User: A phenylalanine in a loop near the start of the chain stands out at this site on the NAC domain of Arabidopsis thaliana NAC domain-containing protein 30.

The target sequence is: MPPGFRFHPTEEELVGYYLDRKINSMKSALDVIVEIDLYKMEPWDIQARCKLGYEEQNEWYFFSHKDRKYPTGTRTNRATAAGFWKATGRDKAVLSKNSVIGMRKTLVYYKGRAPNGRKSDWIMHEYRLQNSELAPVQEEGWVVCRAFRK

The starting minibinder, 70 residues long, is: DEEEDKEAEKEFEKVVKIVQKNDDLKENIEMLKKLVEKFKDNPYMRRLALHQLPKVEFQKEKEEAEKKNQ

How do they meet?

Expert: Every structure and outcome here is a prediction, and none rests on a binding measurement. The binder's third helix lies across that phenylalanine, target Phe5, touching it with Tyr44, Arg47 and Leu48. Further along, binder Pro54 and Phe58 meet a helical patch around target Tyr17. Binder Lys55, Glu61, Lys62 and Glu66 form salt bridges with target Glu13, Arg21, Glu12 and Lys97, respectively.

User: What happens on changing the binder's arginine 47 to phenylalanine?

Expert: This candidate is predicted to bind worse, so the starting design stays. Arginine touches target Phe5 and Leu52 and hydrogen-bonds to the Leu52 backbone. The ring keeps Phe5 and reaches target Leu30 but gives up Leu52, which may be the cost.

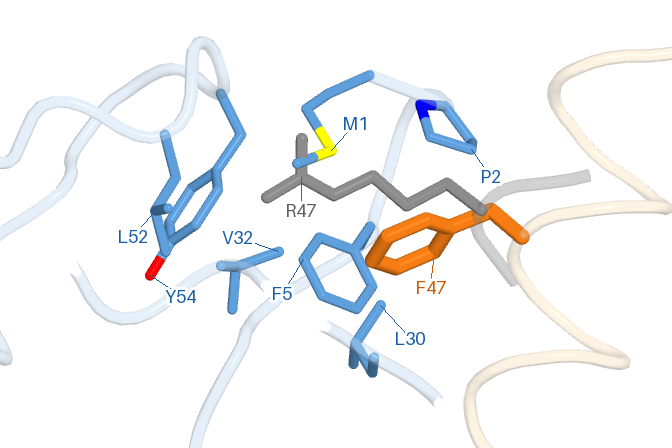
Arginine 47 to phenylalanine, with the old side chain gray, the new one orange and target residues including Phe5, Leu30 and Leu52 blue. Here and below, any dashes link polar atoms that lie close in one sampled model; the text goes by what most predictions agree on, which may be fewer bonds.

User: And proline 54 to histidine, in the same helix?

Expert: The modelled interface improves, making this the best design so far. Histidine keeps proline's packing against target Tyr17 and Tyr18 and adds a hydrogen bond to Tyr18. The binder also shifts, bringing its Glu9 and Phe12 onto target Met1 and its Tyr44 onto target Leu52. The new bond may help, as may removing a proline, which tends to strain helices.

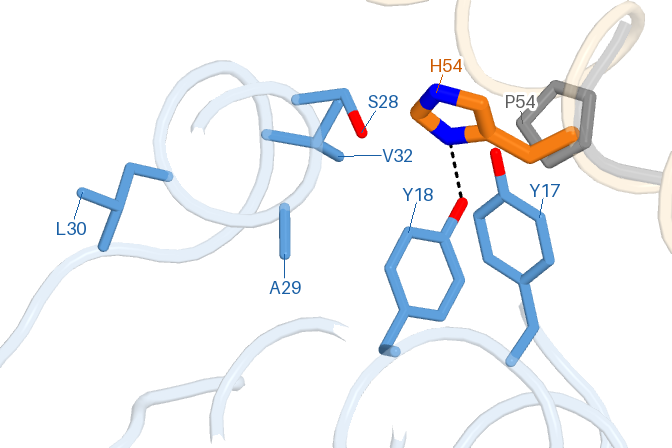
Proline 54 to histidine, beside target Tyr17, Tyr18 and Ala29.

User: What about glutamate 9 to methionine in the first helix, with glutamine 52 to tyrosine in the third?

Expert: The pair comes out ahead in the prediction and is carried forward with His54. Binder position 9 trades target Met1 for Pro2, and the tyrosine meets target Phe5, where glutamine had no lasting contact. Binder His51 gains a hydrogen bond to the target His8 backbone, while binder Phe12 and Met45 leave Met1. Better nonpolar cover for this loop is a plausible reason, though neither change can be credited alone.

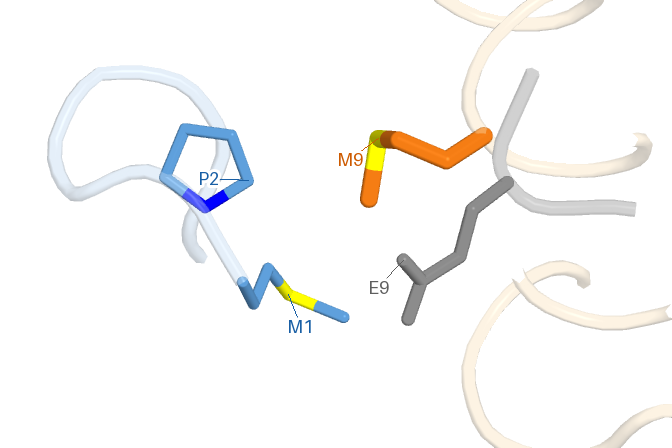
Glutamate 9 to methionine, beside target Met1 and Pro2.

User: How does tyrosine 44 to phenylalanine fare with glutamate 61 to alanine?

Expert: It comes out behind in the prediction, and both are dropped. Position 44 still touches target Gly53 and Tyr54 and adds Met1 and Leu52, but alanine loses the salt bridge to target Arg21. That loss may outweigh the extra packing.

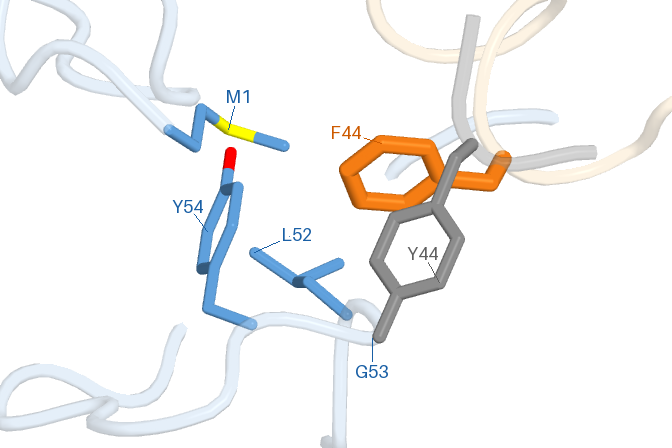
Tyrosine 44 to phenylalanine, among target Met1, Leu52, Gly53 and Tyr54.

User: Leucine 48 to phenylalanine, with lysine 62 to arginine?

Expert: The modelled interface deteriorates sharply. Position 48 moves from target Arg6 to Phe5 and Tyr54. Arginine keeps lysine's salt bridge to target Glu12 but not its contact with Lys97, and binder His51 stops packing against target His8. The bulkier ring may disturb the fit along the loop, but either change could be responsible.

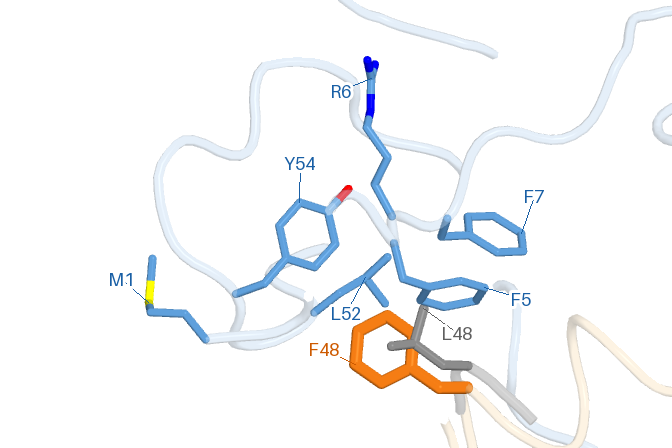
Leucine 48 to phenylalanine, near target Phe5, Arg6 and Tyr54.

User: Suppose leucine 48 to phenylalanine comes with valine 16 to alanine, in the first helix?

Expert: This candidate is predicted to bind far worse than the best design so far. The ring keeps target Arg6 and adds Phe5, but alanine loses valine's contact with Phe5, and binder Glu66 no longer packs against target Lys97. Two large setbacks share Phe48, which makes it suspect without isolating it.

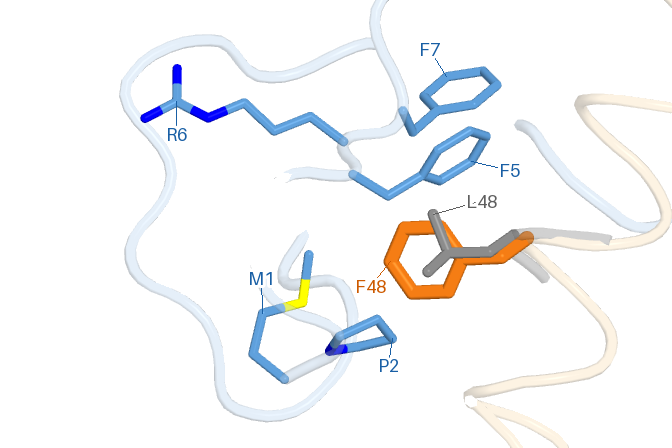
Leucine 48 to phenylalanine, near target Phe5, Arg6 and Phe7.

User: What of phenylalanine 12 to tyrosine in the first helix, plus lysine 62 to glutamate?

Expert: Together they are predicted to be severely damaging, and the binder has no reliable placement. Beforehand, Phe12 touches target Phe5 and Lys62 pairs with target Glu12. A glutamate facing that glutamate could be repelled, though there are no trustworthy new contacts to confirm it.

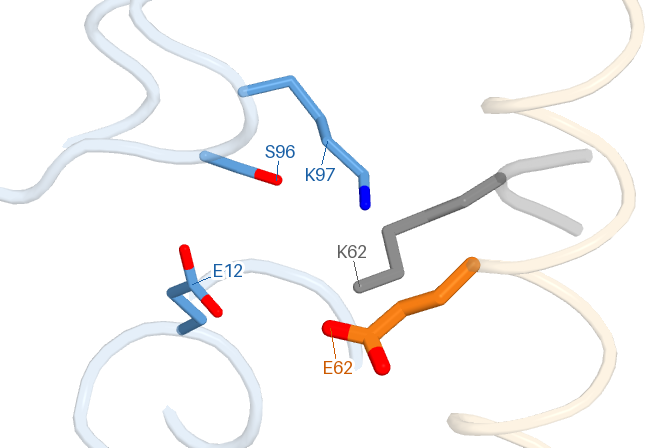
Lysine 62 to glutamate, with target Glu12, Ser96 and Lys97.

User: Histidine 51 to tyrosine, on its own?

Expert: It is predicted to be tolerated, with no clear gain, so histidine stays. Tyrosine preserves the packing against target Phe7, His8 and Pro9 and the bond to the His8 backbone, and also reaches Arg6. This part of the loop seems to have room for a larger ring.

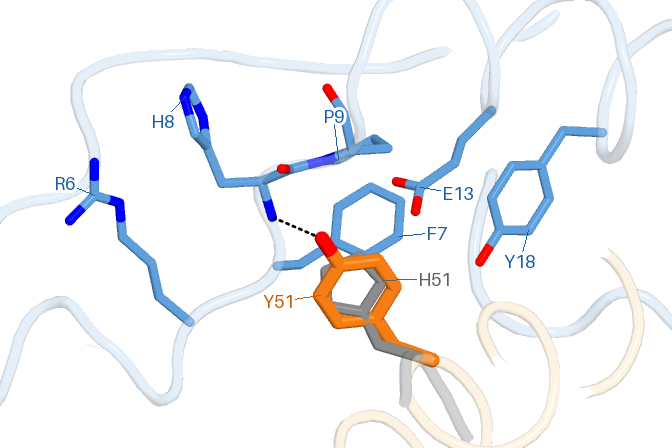
Histidine 51 to tyrosine, along target Arg6, Phe7, His8 and Pro9.

User: And lysine 55 to arginine, a helical turn along?

Expert: The prediction comes out about level, and lysine stays. Arginine retains the salt bridge to target Glu13, adding packing there and a hydrogen bond to the target His8 backbone. Either long, positive side chain appears to serve.

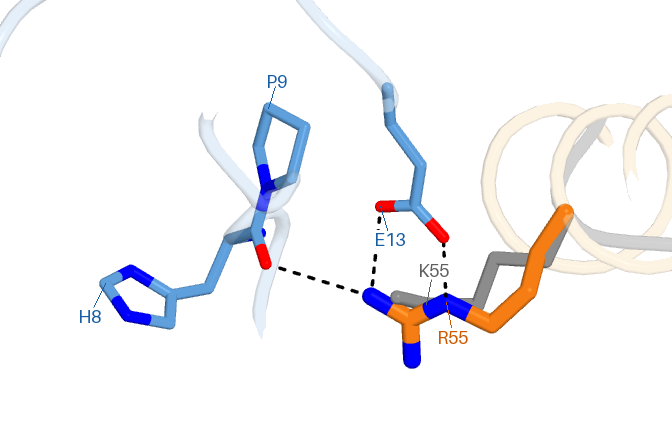
Lysine 55 to arginine, beside target His8, Pro9 and Glu13.

User: How about arginine 46 to asparagine with glutamate 61 to tyrosine, both in the third helix?

Expert: This candidate falls far behind in the prediction, and its position on the target becomes uncertain. The original residues form salt bridges with target Asp31 and Arg21, respectively. Neutral replacements cannot supply those charge pairs, which may help align the helix.

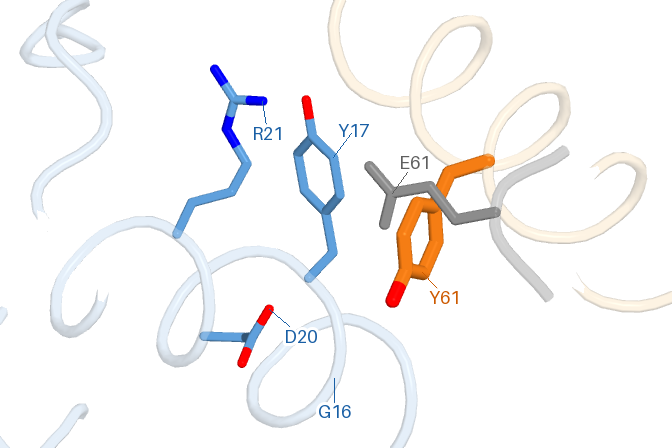
Glutamate 61 to tyrosine, near target Tyr17, Asp20 and Arg21.

User: Valine 16 to isoleucine, with leucine 48 to asparagine?

Expert: The pair is predicted to bind worse. Isoleucine touches target Phe5 as valine does, but asparagine only grazes target Met1, Phe5, Arg6 and Phe7, where leucine rests against Arg6. A polar amide probably suits this largely nonpolar stretch less well, although its effect is not separated from isoleucine's.

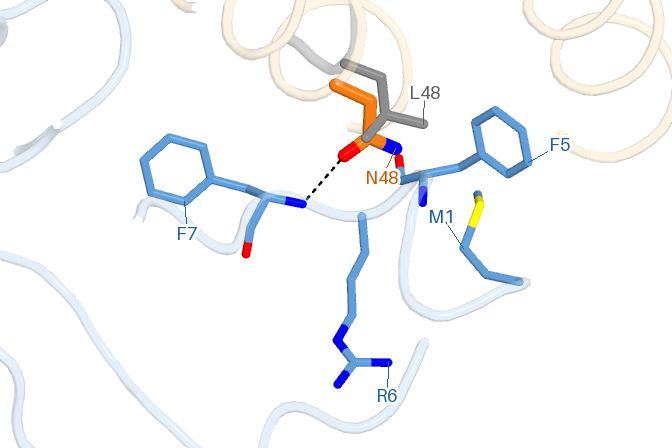
Leucine 48 to asparagine, near target Met1, Phe5, Arg6 and Phe7.

User: What does phenylalanine 12 to tyrosine do alone?

Expert: The modelled interface deteriorates. The ring's contact with target Phe5 becomes faint, binder Glu13 leaves Phe5, binder Tyr44 leaves target Gly53, and binder His51 loses its backbone bond to target His8. The added hydroxyl seems to unsettle the fit. The setback is milder than when Glu62 accompanies it, suggesting that the charge reversal does harm of its own.

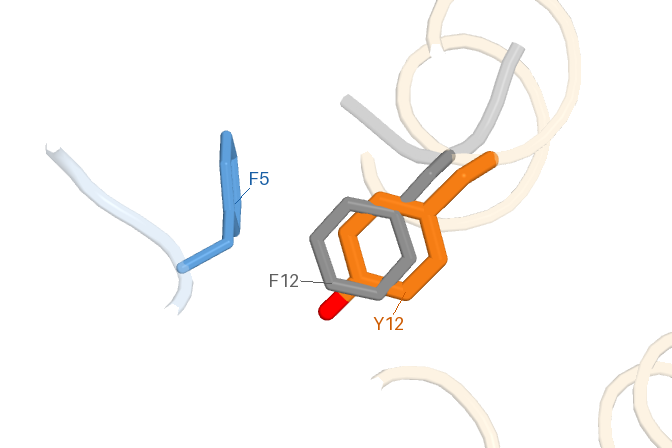
Phenylalanine 12 to tyrosine, beside target Phe5.

User: Glutamate 57 to glycine, together with phenylalanine 58 to arginine?

Expert: This candidate is predicted to bind far worse, with no dependable bound arrangement. Glu57 hydrogen-bonds to target Tyr17, and Phe58 lies over target Glu12, Glu13, Gly16 and Tyr17. Glycine may loosen the binder's third helix, and arginine may be a poor substitute for a nonpolar ring.

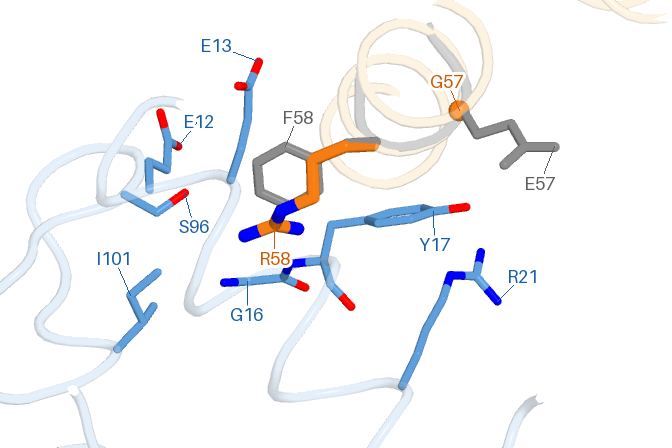
Glutamate 57 to glycine and phenylalanine 58 to arginine, laid onto the earlier design's pose beside target Glu13, Gly16 and Tyr17.

User: What about arginine 47 to alanine with glutamate 57 to leucine?

Expert: These changes are predicted to be damaging. Arginine now packs against target Val32 and Leu52, whereas alanine just brushes Val32. Leucine touches target Tyr17 but cannot make glutamate's hydrogen bond. Either loss could matter, and a new bond from binder Tyr44 to the target Phe5 backbone apparently does not compensate.

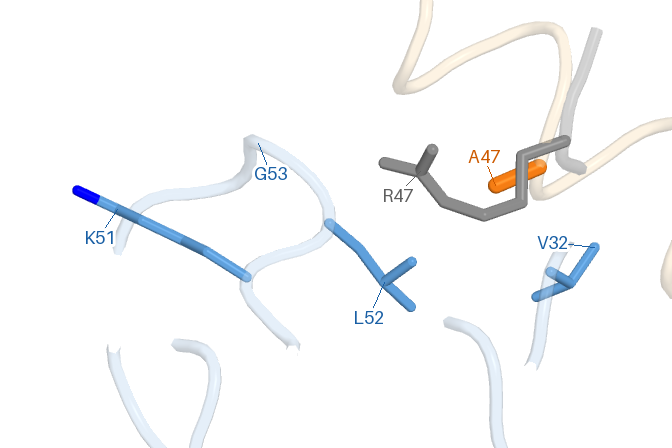
Arginine 47 to alanine, near target Val32 and Leu52.

User: And phenylalanine 58 to leucine by itself?

Expert: It comes out far behind in the prediction, with no convincing placement of the binder. Target Gly16 has no side chain, leaving room for a broad ring between Glu12, Glu13 and Tyr17. Leucine is also nonpolar, so the ring's size and flat shape are probably what count.

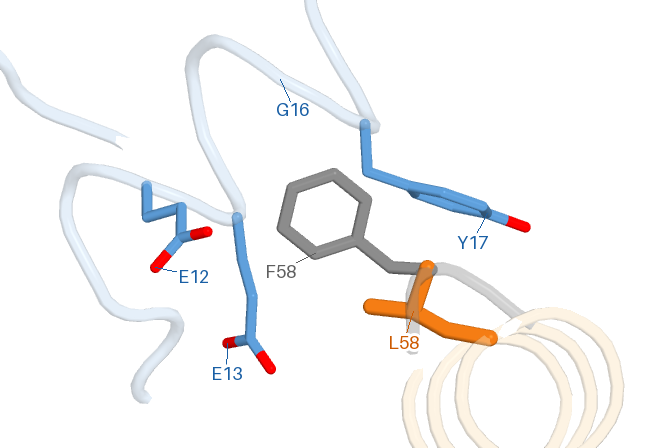
Phenylalanine 58 to leucine, with target Glu12, Glu13, Gly16 and Tyr17.

User: How does glutamate 13 to lysine, in the binder's first helix, fare with histidine 51 to phenylalanine?

Expert: Predicted binding is about the same, so neither is adopted. Position 13 touches target Phe5 with either charge. Phenylalanine keeps target Phe7, His8 and Pro9 and adds Arg6, while losing the backbone hydrogen bond to His8. That bond may be dispensable when a ring fills the space.

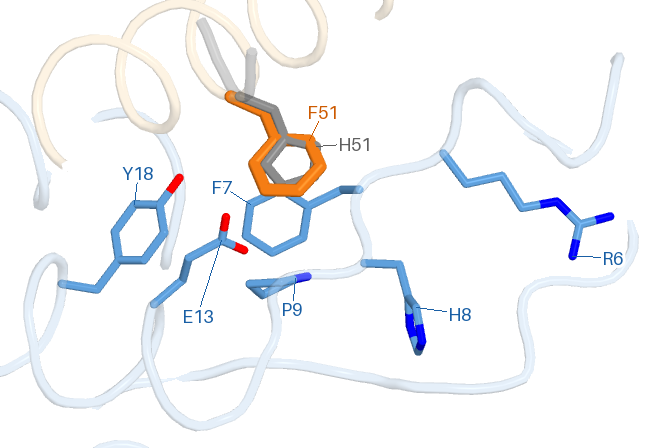
Histidine 51 to phenylalanine, along target Arg6, Phe7, His8 and Pro9.

User: Binder glutamate 13 to methionine, with glutamate 66 to methionine?

Expert: The pair is predicted to be tolerated, without displacing the best design so far. Met13 keeps target Phe5 and adds Pro2, while Met66 touches target Lys97 without the former salt bridge. Binder Arg47 and Leu48 both gain target Phe7. The gains and the loss may cancel, or each may be small.

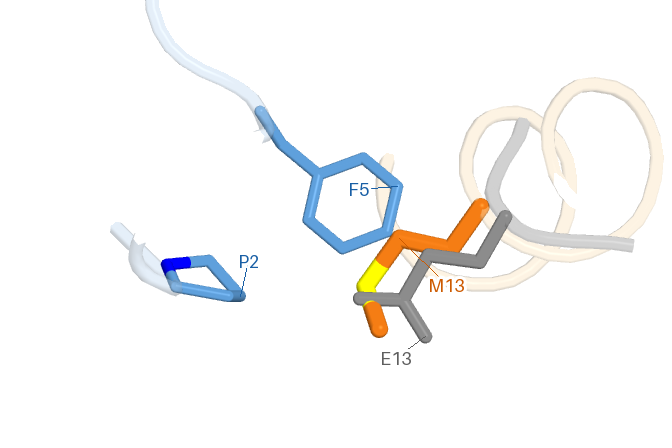
Glutamate 13 to methionine, beside target Pro2 and Phe5.

User: What about lysine 55 to histidine?

Expert: The modelled interface deteriorates greatly. The salt bridge to target Glu13 gives way to a hydrogen bond, and binder His51 loses its bond to the target His8 backbone. Histidine is shorter and mostly uncharged, and since arginine is tolerated here, the position probably needs positive charge with reach.

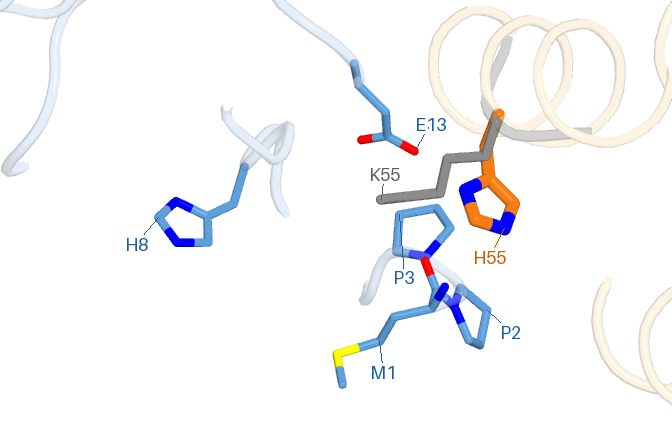
Lysine 55 to histidine, near target His8 and Glu13.

User: And arginine 47 to threonine with histidine 51 to phenylalanine?

Expert: This candidate is predicted to bind better, and both changes are kept. Threonine only skims target Phe7, Val32, Leu52 and Tyr54, where arginine rests against Val32 and Leu52. Phe51 again covers target Arg6 through Pro9 without histidine's hydrogen bond. Its level result alongside Lys13 points to threonine or the combination, but the contacts do not explain the gain.

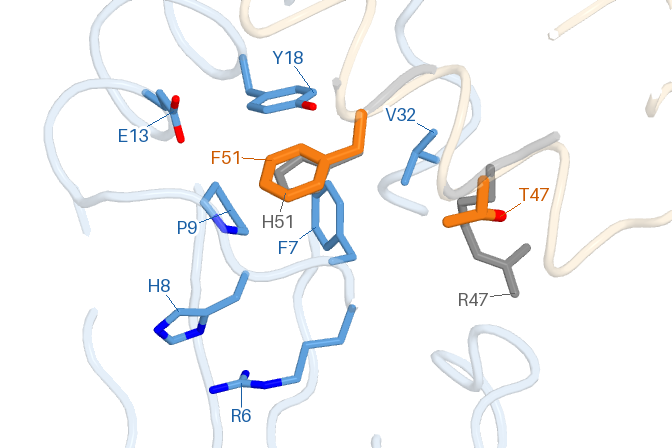
Arginine 47 to threonine and histidine 51 to phenylalanine, with target Arg6, Phe7, His8, Pro9 and Val32.

User: Which design is best overall?

Expert: That candidate, which carries Met9, Thr47, Phe51, Tyr52 and His54. It is predicted to bind far better than the start, with a confidently modelled interface.

Its sequence is: DEEEDKEAMKEFEKVVKIVQKNDDLKENIEMLKKLVEKFKDNPYMRTLALFYLHKVEFQKEKEEAEKKNQ

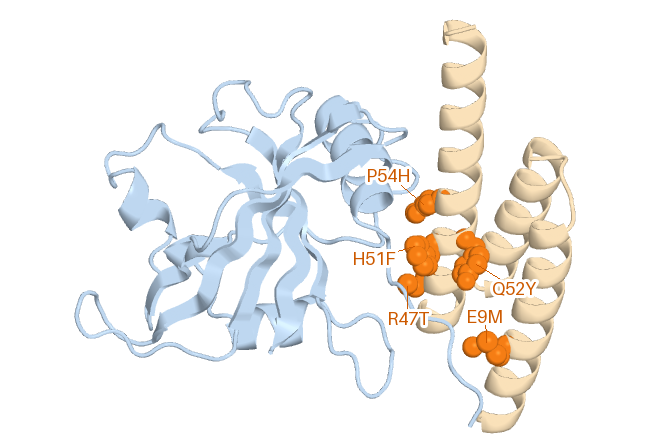
The whole final complex, with the target pale blue, the binder pale orange and side chains that differ from the start as orange spheres.

User: So what does this target want from a binder?

Expert: The predictions favor a helix that presents rings to two patches. On the target's helical patch, they favor binder Phe58 over Gly16 and Tyr17, and binder His54 hydrogen-bonding to Tyr18. Along the target loop from Phe5 to Pro9, they favor nonpolar cover from binder Phe12, Leu48 and Tyr52, with a ring at 51, where histidine, tyrosine and phenylalanine all fit. Threonine at 47 is favored in company with Phe51.

Around these patches, the predictions favor complementary charges, most clearly lysine or arginine at binder position 55 facing target Glu13. Binder Arg46, Glu61 and Lys62, facing target Asp31, Arg21 and Glu12, also look worth keeping, as does Glu57 beside target Tyr17, though that evidence comes from paired changes. Binder positions 13 and 66 appear more forgiving.

The single changes they argue against are leucine at 58, histidine at 55, tyrosine at 12 and, in the starting design, phenylalanine at 47. With less certainty, they also discourage a bulky ring or a polar amide at 48, and a negative charge at 62.